# Side-chain replacements in a nanobody against a glyoxalase-like domain

A glutamate partway along an acidic helix is the most distinctive residue of this site, with other glutamates on either side and a short strand nearby. The target is a glyoxalase-like domain-containing protein from Lachnospiraceae, and the binder is a nanobody. All structures and binding effects described here are computed, and none is measured by experiment.

Target sequence: MYEYEEECLEVFLKKQAQILGRVEFTTKEEADAFLSDCMACVCENLEEVREYLEEAGMDAYGMSDTELLSQSELFALSGGRFLVVEG

Starting nanobody: QVQLVESGGGLVQAGGSLRLSCAASGSTVSNNYNGWYRQAPGKQRELVATISPYGKLRYADSVKGRFTISRDNAKNTVYLQMNSLKPEDTAVYYCRHRRRVGNRYEHYWGQGTQVTVSS

The two are predicted to dock like this:
């Protein structure tokens, strides 16, 4: 039904201001559509996160793990995974 | 269905050169992430060189200036040119391919090819 699993939608709806500066979306349908439009990626670990951000033009390999974890594009998921959203 | 076939490994004298090839089928090397990794006995697998979908190159510090990663989109093949080889470069070299499927990545590895640098 959704392109993104329930956890992704729930985490994004709760923390969307992190990337958007305000709460823009209130339904899972809206969140799913937005994440699909910006091609958000579910990354299994920080290595995948670095690769995604490098493709987006950031110097992710120049960042420490601490700096990487502080990026507004990252949304922590269970199991050490991340939803990565390009704004 | 994605397969990566490595070739070009072997025994070479220190100071020599080798060119590794990674022929891909079932996925294209263009617009995807490709790289070379190596594992020496008793050590963890380490990054050697990568080429991003948009062509950005990255090298481990230990190989900068000696190794060059490239790809030939027409042959669907990724290369590692290894010059000025040292005994420390002795390892099994693995080709890696990563592509986006839906909202996740899929990773593929070759079987590995042995590189042994004598003297």
């Amino acid at each position: 039904m959704y392109e993104y699993e329930e956890e992704c939608l729930e985490v994004f709806l709760k923390k969307q201001a992190q990337i958007l500066g305000r709460v823009e979306f209130t339904t899972k349908e809206e969140a799913d559509a937005f994440l699909s439009d910006c091609m958000a990626c579910v990354c299994e670990n920080l290595e995948e996160v670095r690769e995604y951000l490098e493709e987006a033009g950031m110097d992710a390999y120049g960042m420490s793990d601490t700096e990487l974890l502080s990026q507004s594009e990252l949304f922590a998921l269970s199991g050490g995974r991340f939803l990565v959203v390009e704004g | 269905q994605v397969q990566l076939v490595e070739s070009g490994g072997g025994l070479v004298q220190a100071g020599g050169s080798l060119r590794l090839s990674c022929a891909a089928s079932g996925s294209t090397v263009s617009n995807n992430y490709n790289g070379w990794y190596r594992q020496a006995p008793g050590k963890q697998r380490e990054l050697v060189a990568t080429i991003s979908p948009y062509g950005k190159l990255r090298y481990a510090d230990s190989v900068k200036g000696r190794f060059t990663i490239s790809r030939d989109n027409a042959k669907n093949t990724v290369y590692l040119q290894m010059n000025s080889l040292k005994p420390e470069d002795t390892a099994v070299y693995y080709c890696r391919h990563r592509r986006r499927v839906g909202n996740r990545y899929e990773h593929y590895w070759g079987q590995g090819t042995q590189v042994t640098v004598s003297s």

Residues are numbered sequentially along each chain, without an antibody numbering scheme. The glutamate in question is the target's E51, which initially meets the nanobody's Y33, R96 and R98. Each mutant carries one replacement in the nanobody and is compared with the best design so far.

## Y33I

Y33, in CDR1, rests against the target's E51 and hydrogen-bonds to its Y61. With isoleucine here, predicted affinity comes out far behind the starting design. The mutant cannot be placed reliably on the target. Isoleucine branches close to the backbone and may fit poorly, although the contacts cannot confirm this.

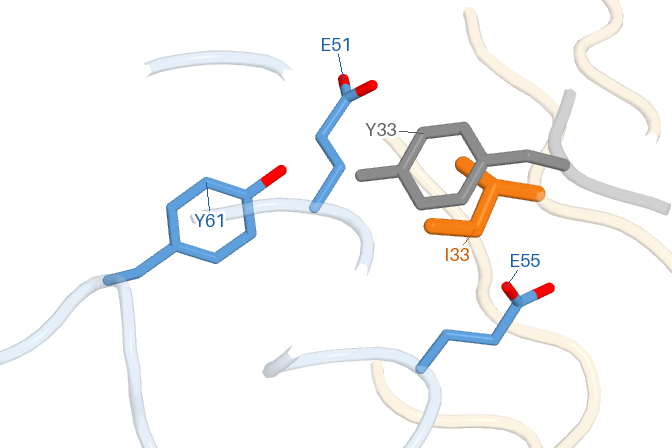
Y33I beside the target's E51, E55 and Y61, with the old side chain in gray, the new one in orange and target residues in blue. Only one of the repeated predictions is pictured each time, with dashes for its possible hydrogen bonds; the text follows the consensus of the predictions, so the two can differ.

## P53K

P53, in CDR2, lies against the target's E55. On this prediction, lysine would make binding much weaker. No dependable binding geometry emerges. A positive charge might seem suited to a glutamate, but proline's compact ring and constrained backbone may matter more.

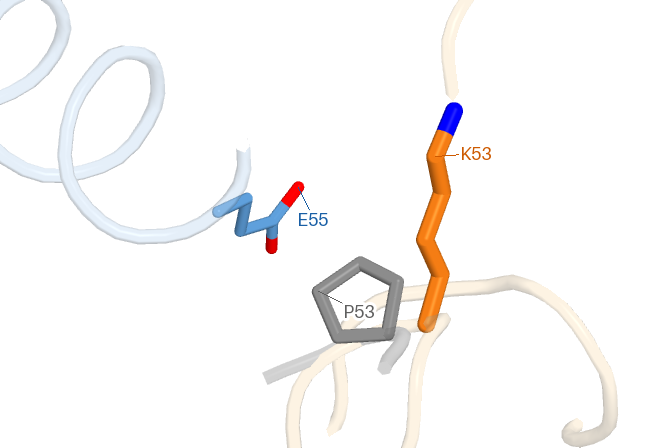
P53K near the target's E55.

## Y105P

Y105, in CDR3, sits against the target's C41, E48 and Y52, spanning strand and helix. Proline is predicted to impair binding severely. The model settles on no clear complex, plausibly because proline both removes a broad contact surface and restricts the loop.

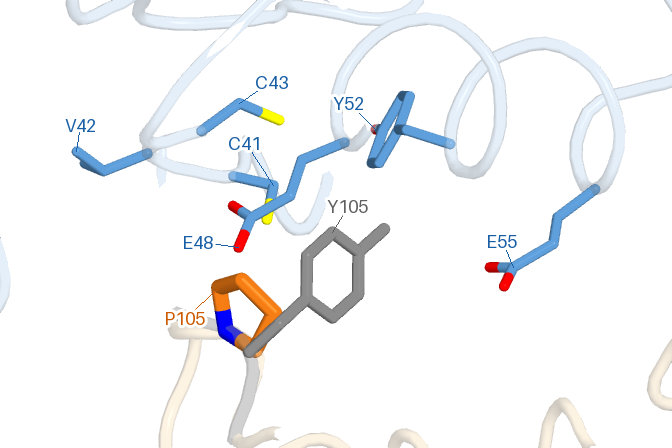
Y105P laid onto the earlier design's pose, near the target's C41, E48 and Y52.

## R96Q

R96, in CDR3, forms a salt bridge with the target's E51. Glutamine brings a steep decline in computed affinity. The mutant's placement is uncertain, but the loss of charge is a likely cause, since a neutral amide cannot form that bridge.

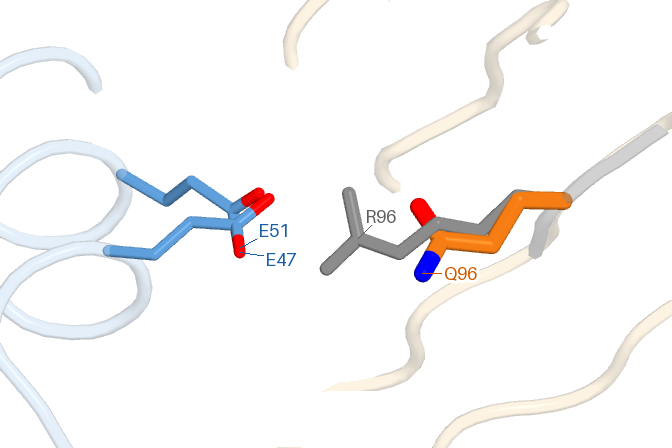
R96Q laid onto the earlier design's pose, near the target's E47 and E51.

## Y105W

Tryptophan replaces the tyrosine that touches the target's C41, E48 and Y52. Its predicted affinity falls far behind that of the best design so far, and no trustworthy pose is found. Together with Y105P, this suggests a space that suits tyrosine's particular shape, where aromatic character alone is insufficient.

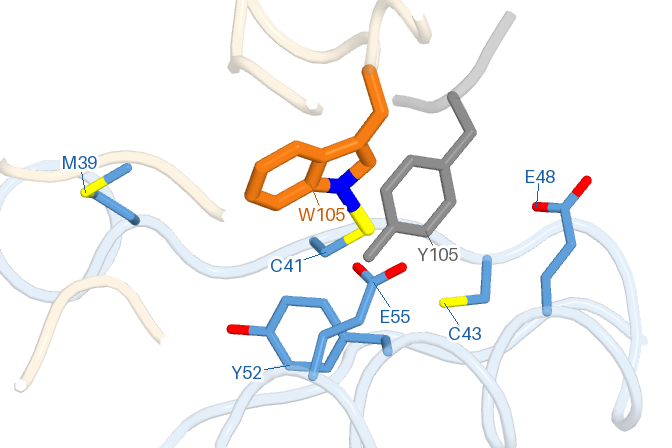
Y105W among the target's C41, E48 and Y52.

## R104P

R104, in CDR3, forms salt bridges with the target's E5 and E44 and leans on V42, while lying close to the like-charged R81. Proline is expected to make binding far weaker. The complex is left poorly defined. Any relief from repulsion is probably outweighed by the lost salt bridges and a distorted backbone.

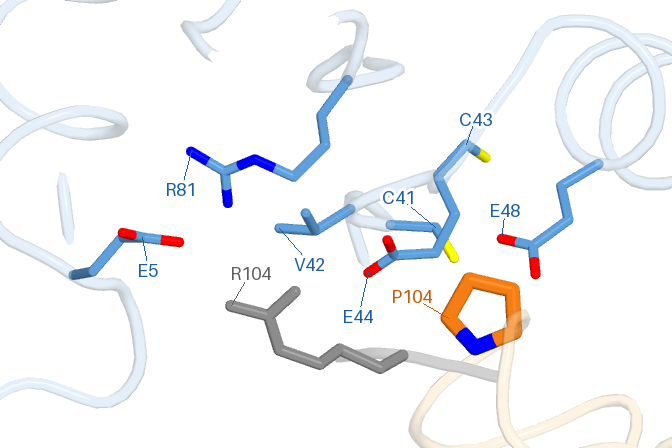
R104P laid onto the earlier design's pose, near the target's E5, V42, E44 and R81.

## R100Y

R100, in CDR3, hydrogen-bonds to the backbone of the target's M39 and A40 and touches C41. Swapping in tyrosine sharply impairs modelled binding. No reliable arrangement results, perhaps because a rigid ring cannot reproduce arginine's flexible reach and multiple hydrogen-bond donors.

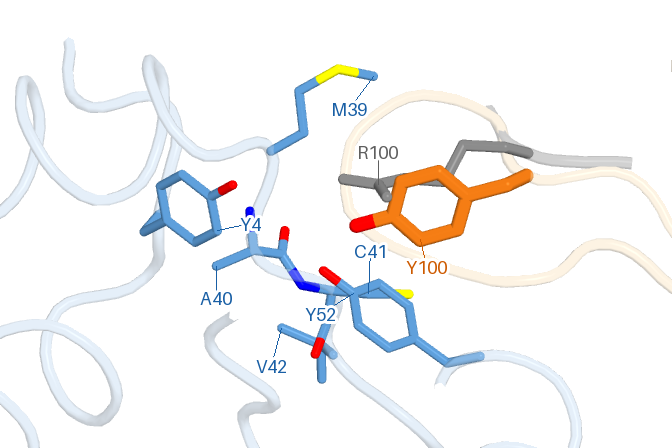
R100Y laid onto the earlier design's pose, near the target's M39, A40 and C41.

## R96S

Serine takes the place of the arginine paired with the target's E51. Predicted affinity declines, and the mutant has no convincing pose. Serine, like glutamine, lacks the charge, though the contacts do not explain why its penalty is milder.

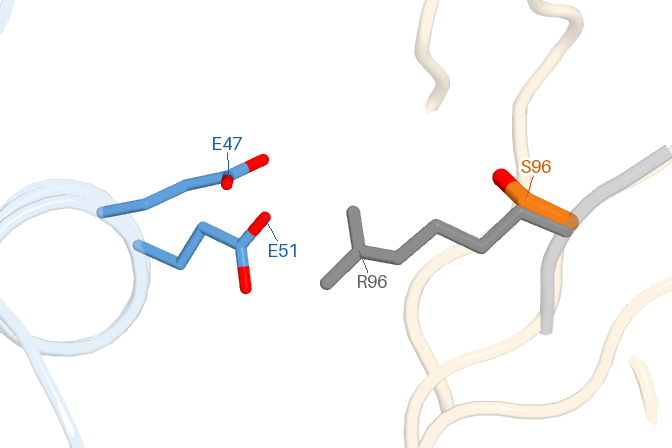
R96S laid onto the earlier design's pose, near the target's E47 and E51.

## R100W

Tryptophan replaces the arginine that bonds to the backbone of the target's M39 and A40. Computed affinity comes out far behind, again without a well-defined complex. Both aromatic replacements suggest that this stretch of target favors a slender hydrogen-bond donor over bulk.

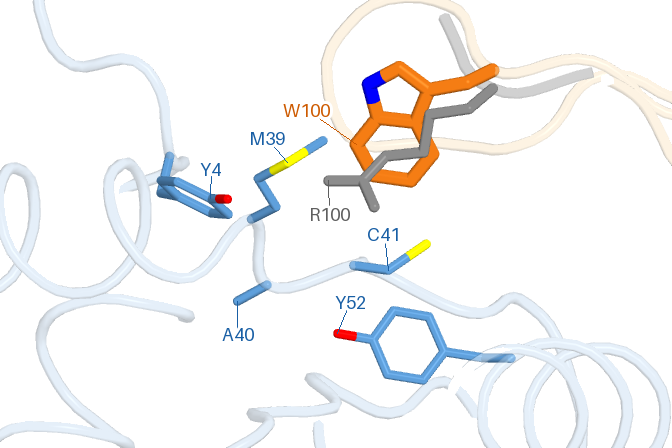
R100W laid onto the earlier design's pose, near the target's M39, A40 and C41.

## R58H

R58, in CDR2, lies against the target's Y61. On this prediction, histidine would make binding stronger, and the replacement is carried forward.

H58 keeps the Y61 contact, where its ring may sit more comfortably than a long, charged chain. Elsewhere, the nanobody's Y33 now touches the target's E55, while its framework residue Y37 gains a hydrogen bond and R96 a salt bridge, both to the target's E47. A small resettling of the interface may therefore contribute.

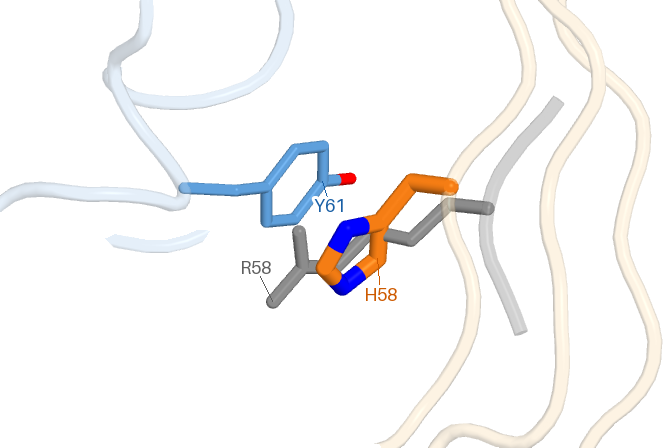
R58H beside the target's Y61.

## R104Y

In the R58H design, tyrosine replaces the arginine that pairs with the target's E5 and E44 and touches V42. The change is predicted to impair binding greatly.

Y104 retains the V42 contact and hydrogen-bonds to E5, but the salt bridges are gone, as are the bonds from the nanobody's Y37 and R96 to the target's E47. As with proline, the positive charge appears worth keeping despite the target's nearby R81.

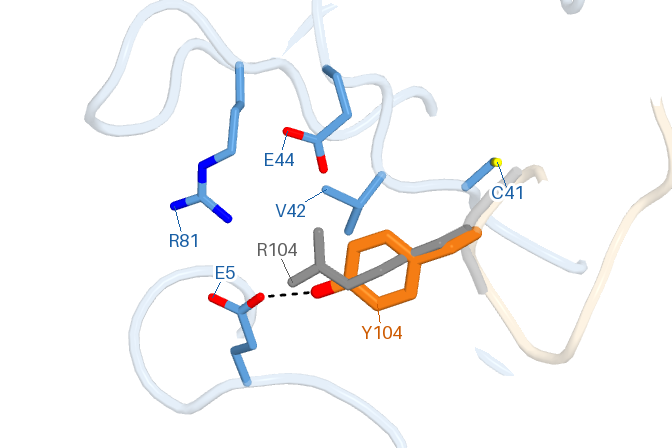
R104Y near the target's E5, V42, E44 and R81.

## N103I

N103, in CDR3, hydrogen-bonds to the backbone of the target's E3, touches Y4 and makes a main-chain hydrogen bond with V42. Isoleucine causes a large decline in expected affinity, and the mutant's position cannot be established. Its side chain cannot hydrogen-bond, and its branching may also disturb the main-chain pairing.

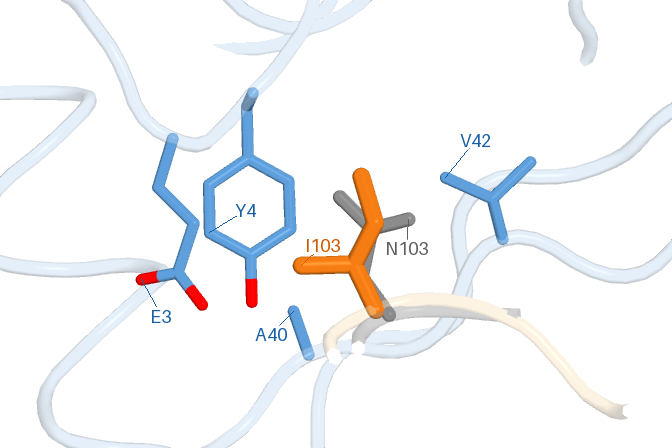
N103I near the target's E3, Y4 and V42.

## Y54K

The nanobody's Y54, in CDR2, only grazes the target's E55. With lysine, predicted affinity comes out behind the best design so far. K54 makes similarly marginal contact, so the added charge finds no firm partner. The contacts do not explain the loss itself.

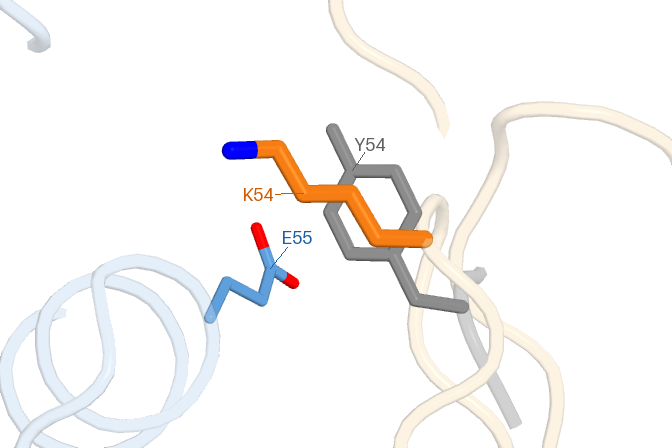
Y54K near the target's E55.

## S52N

The nanobody's S52, in CDR2, has no persistent contact with the target. Asparagine is predicted to make binding much stronger, and it is retained alongside H58.

N52 hydrogen-bonds to the target's E54 and rests against both E54 and E55. The nanobody's Y33 also gains a hydrogen bond to the target's E51 while losing contact with E55. The longer amide side chain probably bridges a gap to the helix that serine cannot span.

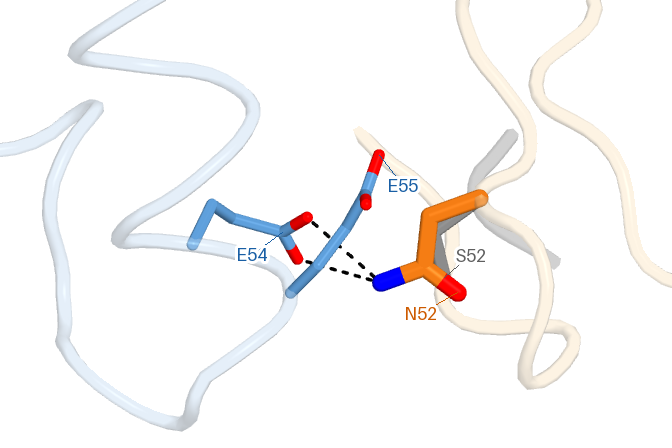
S52N beside the target's E54 and E55.

## R96V

In the design carrying H58 and N52, R96 forms salt bridges with the target's E47 and E51. Introducing valine severely impairs computed binding. V96 makes no lasting contact, and the nanobody's R100 loses a contact with the target's M39. Every neutral replacement tried at position 96 thus points to the value of a long, positively charged side chain.

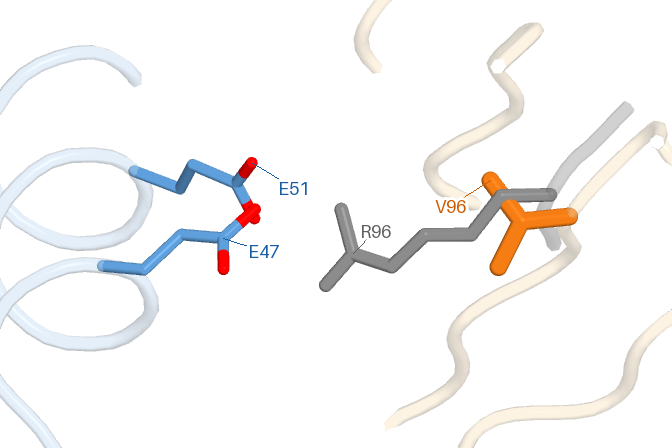
R96V near the target's E47 and E51.

## Y33L

Y33 now both touches and hydrogen-bonds to the target's E51. Leucine improves predicted affinity over the best design so far and is kept.

L33 stays against E51 without the hydrogen bond, and the nanobody's Y37 gains close contact with the target's E47. Tyrosine's ring and hydroxyl therefore seem dispensable here. Leucine branches farther from the backbone than isoleucine and may fit better, but Y33I lacks H58 and N52, so shape and background cannot be separated.

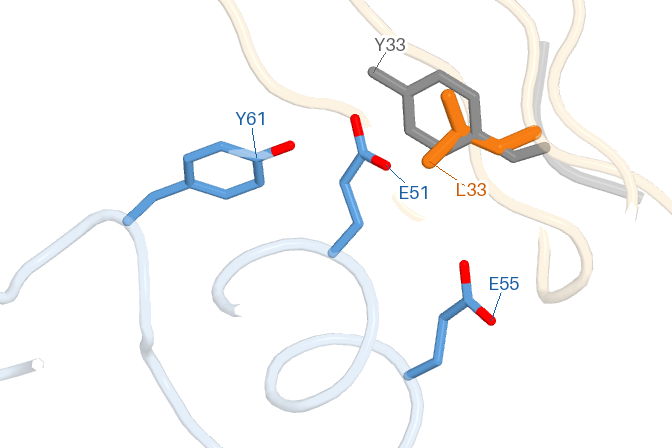
Y33L near the target's E51, E55 and Y61.

## The resulting design and what the target favors

The best design overall combines R58H, S52N and Y33L. Its interface is modelled with confidence, and its predicted binding is far stronger than that of the starting nanobody.

Final nanobody: QVQLVESGGGLVQAGGSLRLSCAASGSTVSNNLNGWYRQAPGKQRELVATINPYGKLHYADSVKGRFTISRDNAKNTVYLQMNSLKPEDTAVYYCRHRRRVGNRYEHYWGQGTQVTVSS

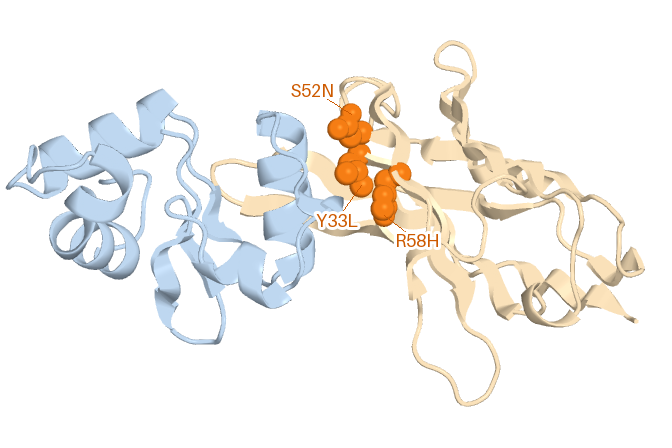
The final complex, with the target in pale blue, the nanobody in pale orange and the side chains that differ from the start as orange spheres.

The predictions favor long, positive side chains facing the target's glutamates: R96 against E47 and E51, and R104 against E5. The nanobody's R98 and K56 also form salt bridges, though neither is tested by replacement. Near the target's strand, the predictions favor the hydrogen-bond donors R100 and N103, which engage its backbone, and tyrosine at 105 against C41 and E48. The untested H107 and Y37 add hydrogen bonds to the target's E48 and E47, respectively.

Along the target's helical face, moderate size appears useful: leucine at 33 against E51, asparagine at 52 and proline at 53 against E55, and histidine at 58 against Y61. The predictions argue against neutralizing 96 or 104, placing aromatics at 100, using isoleucine at 103, or putting proline or tryptophan at 105. Acidic as the site is, they also disfavor lysine at 53 and 54, suggesting that positive charge helps only where its geometry suits a partner.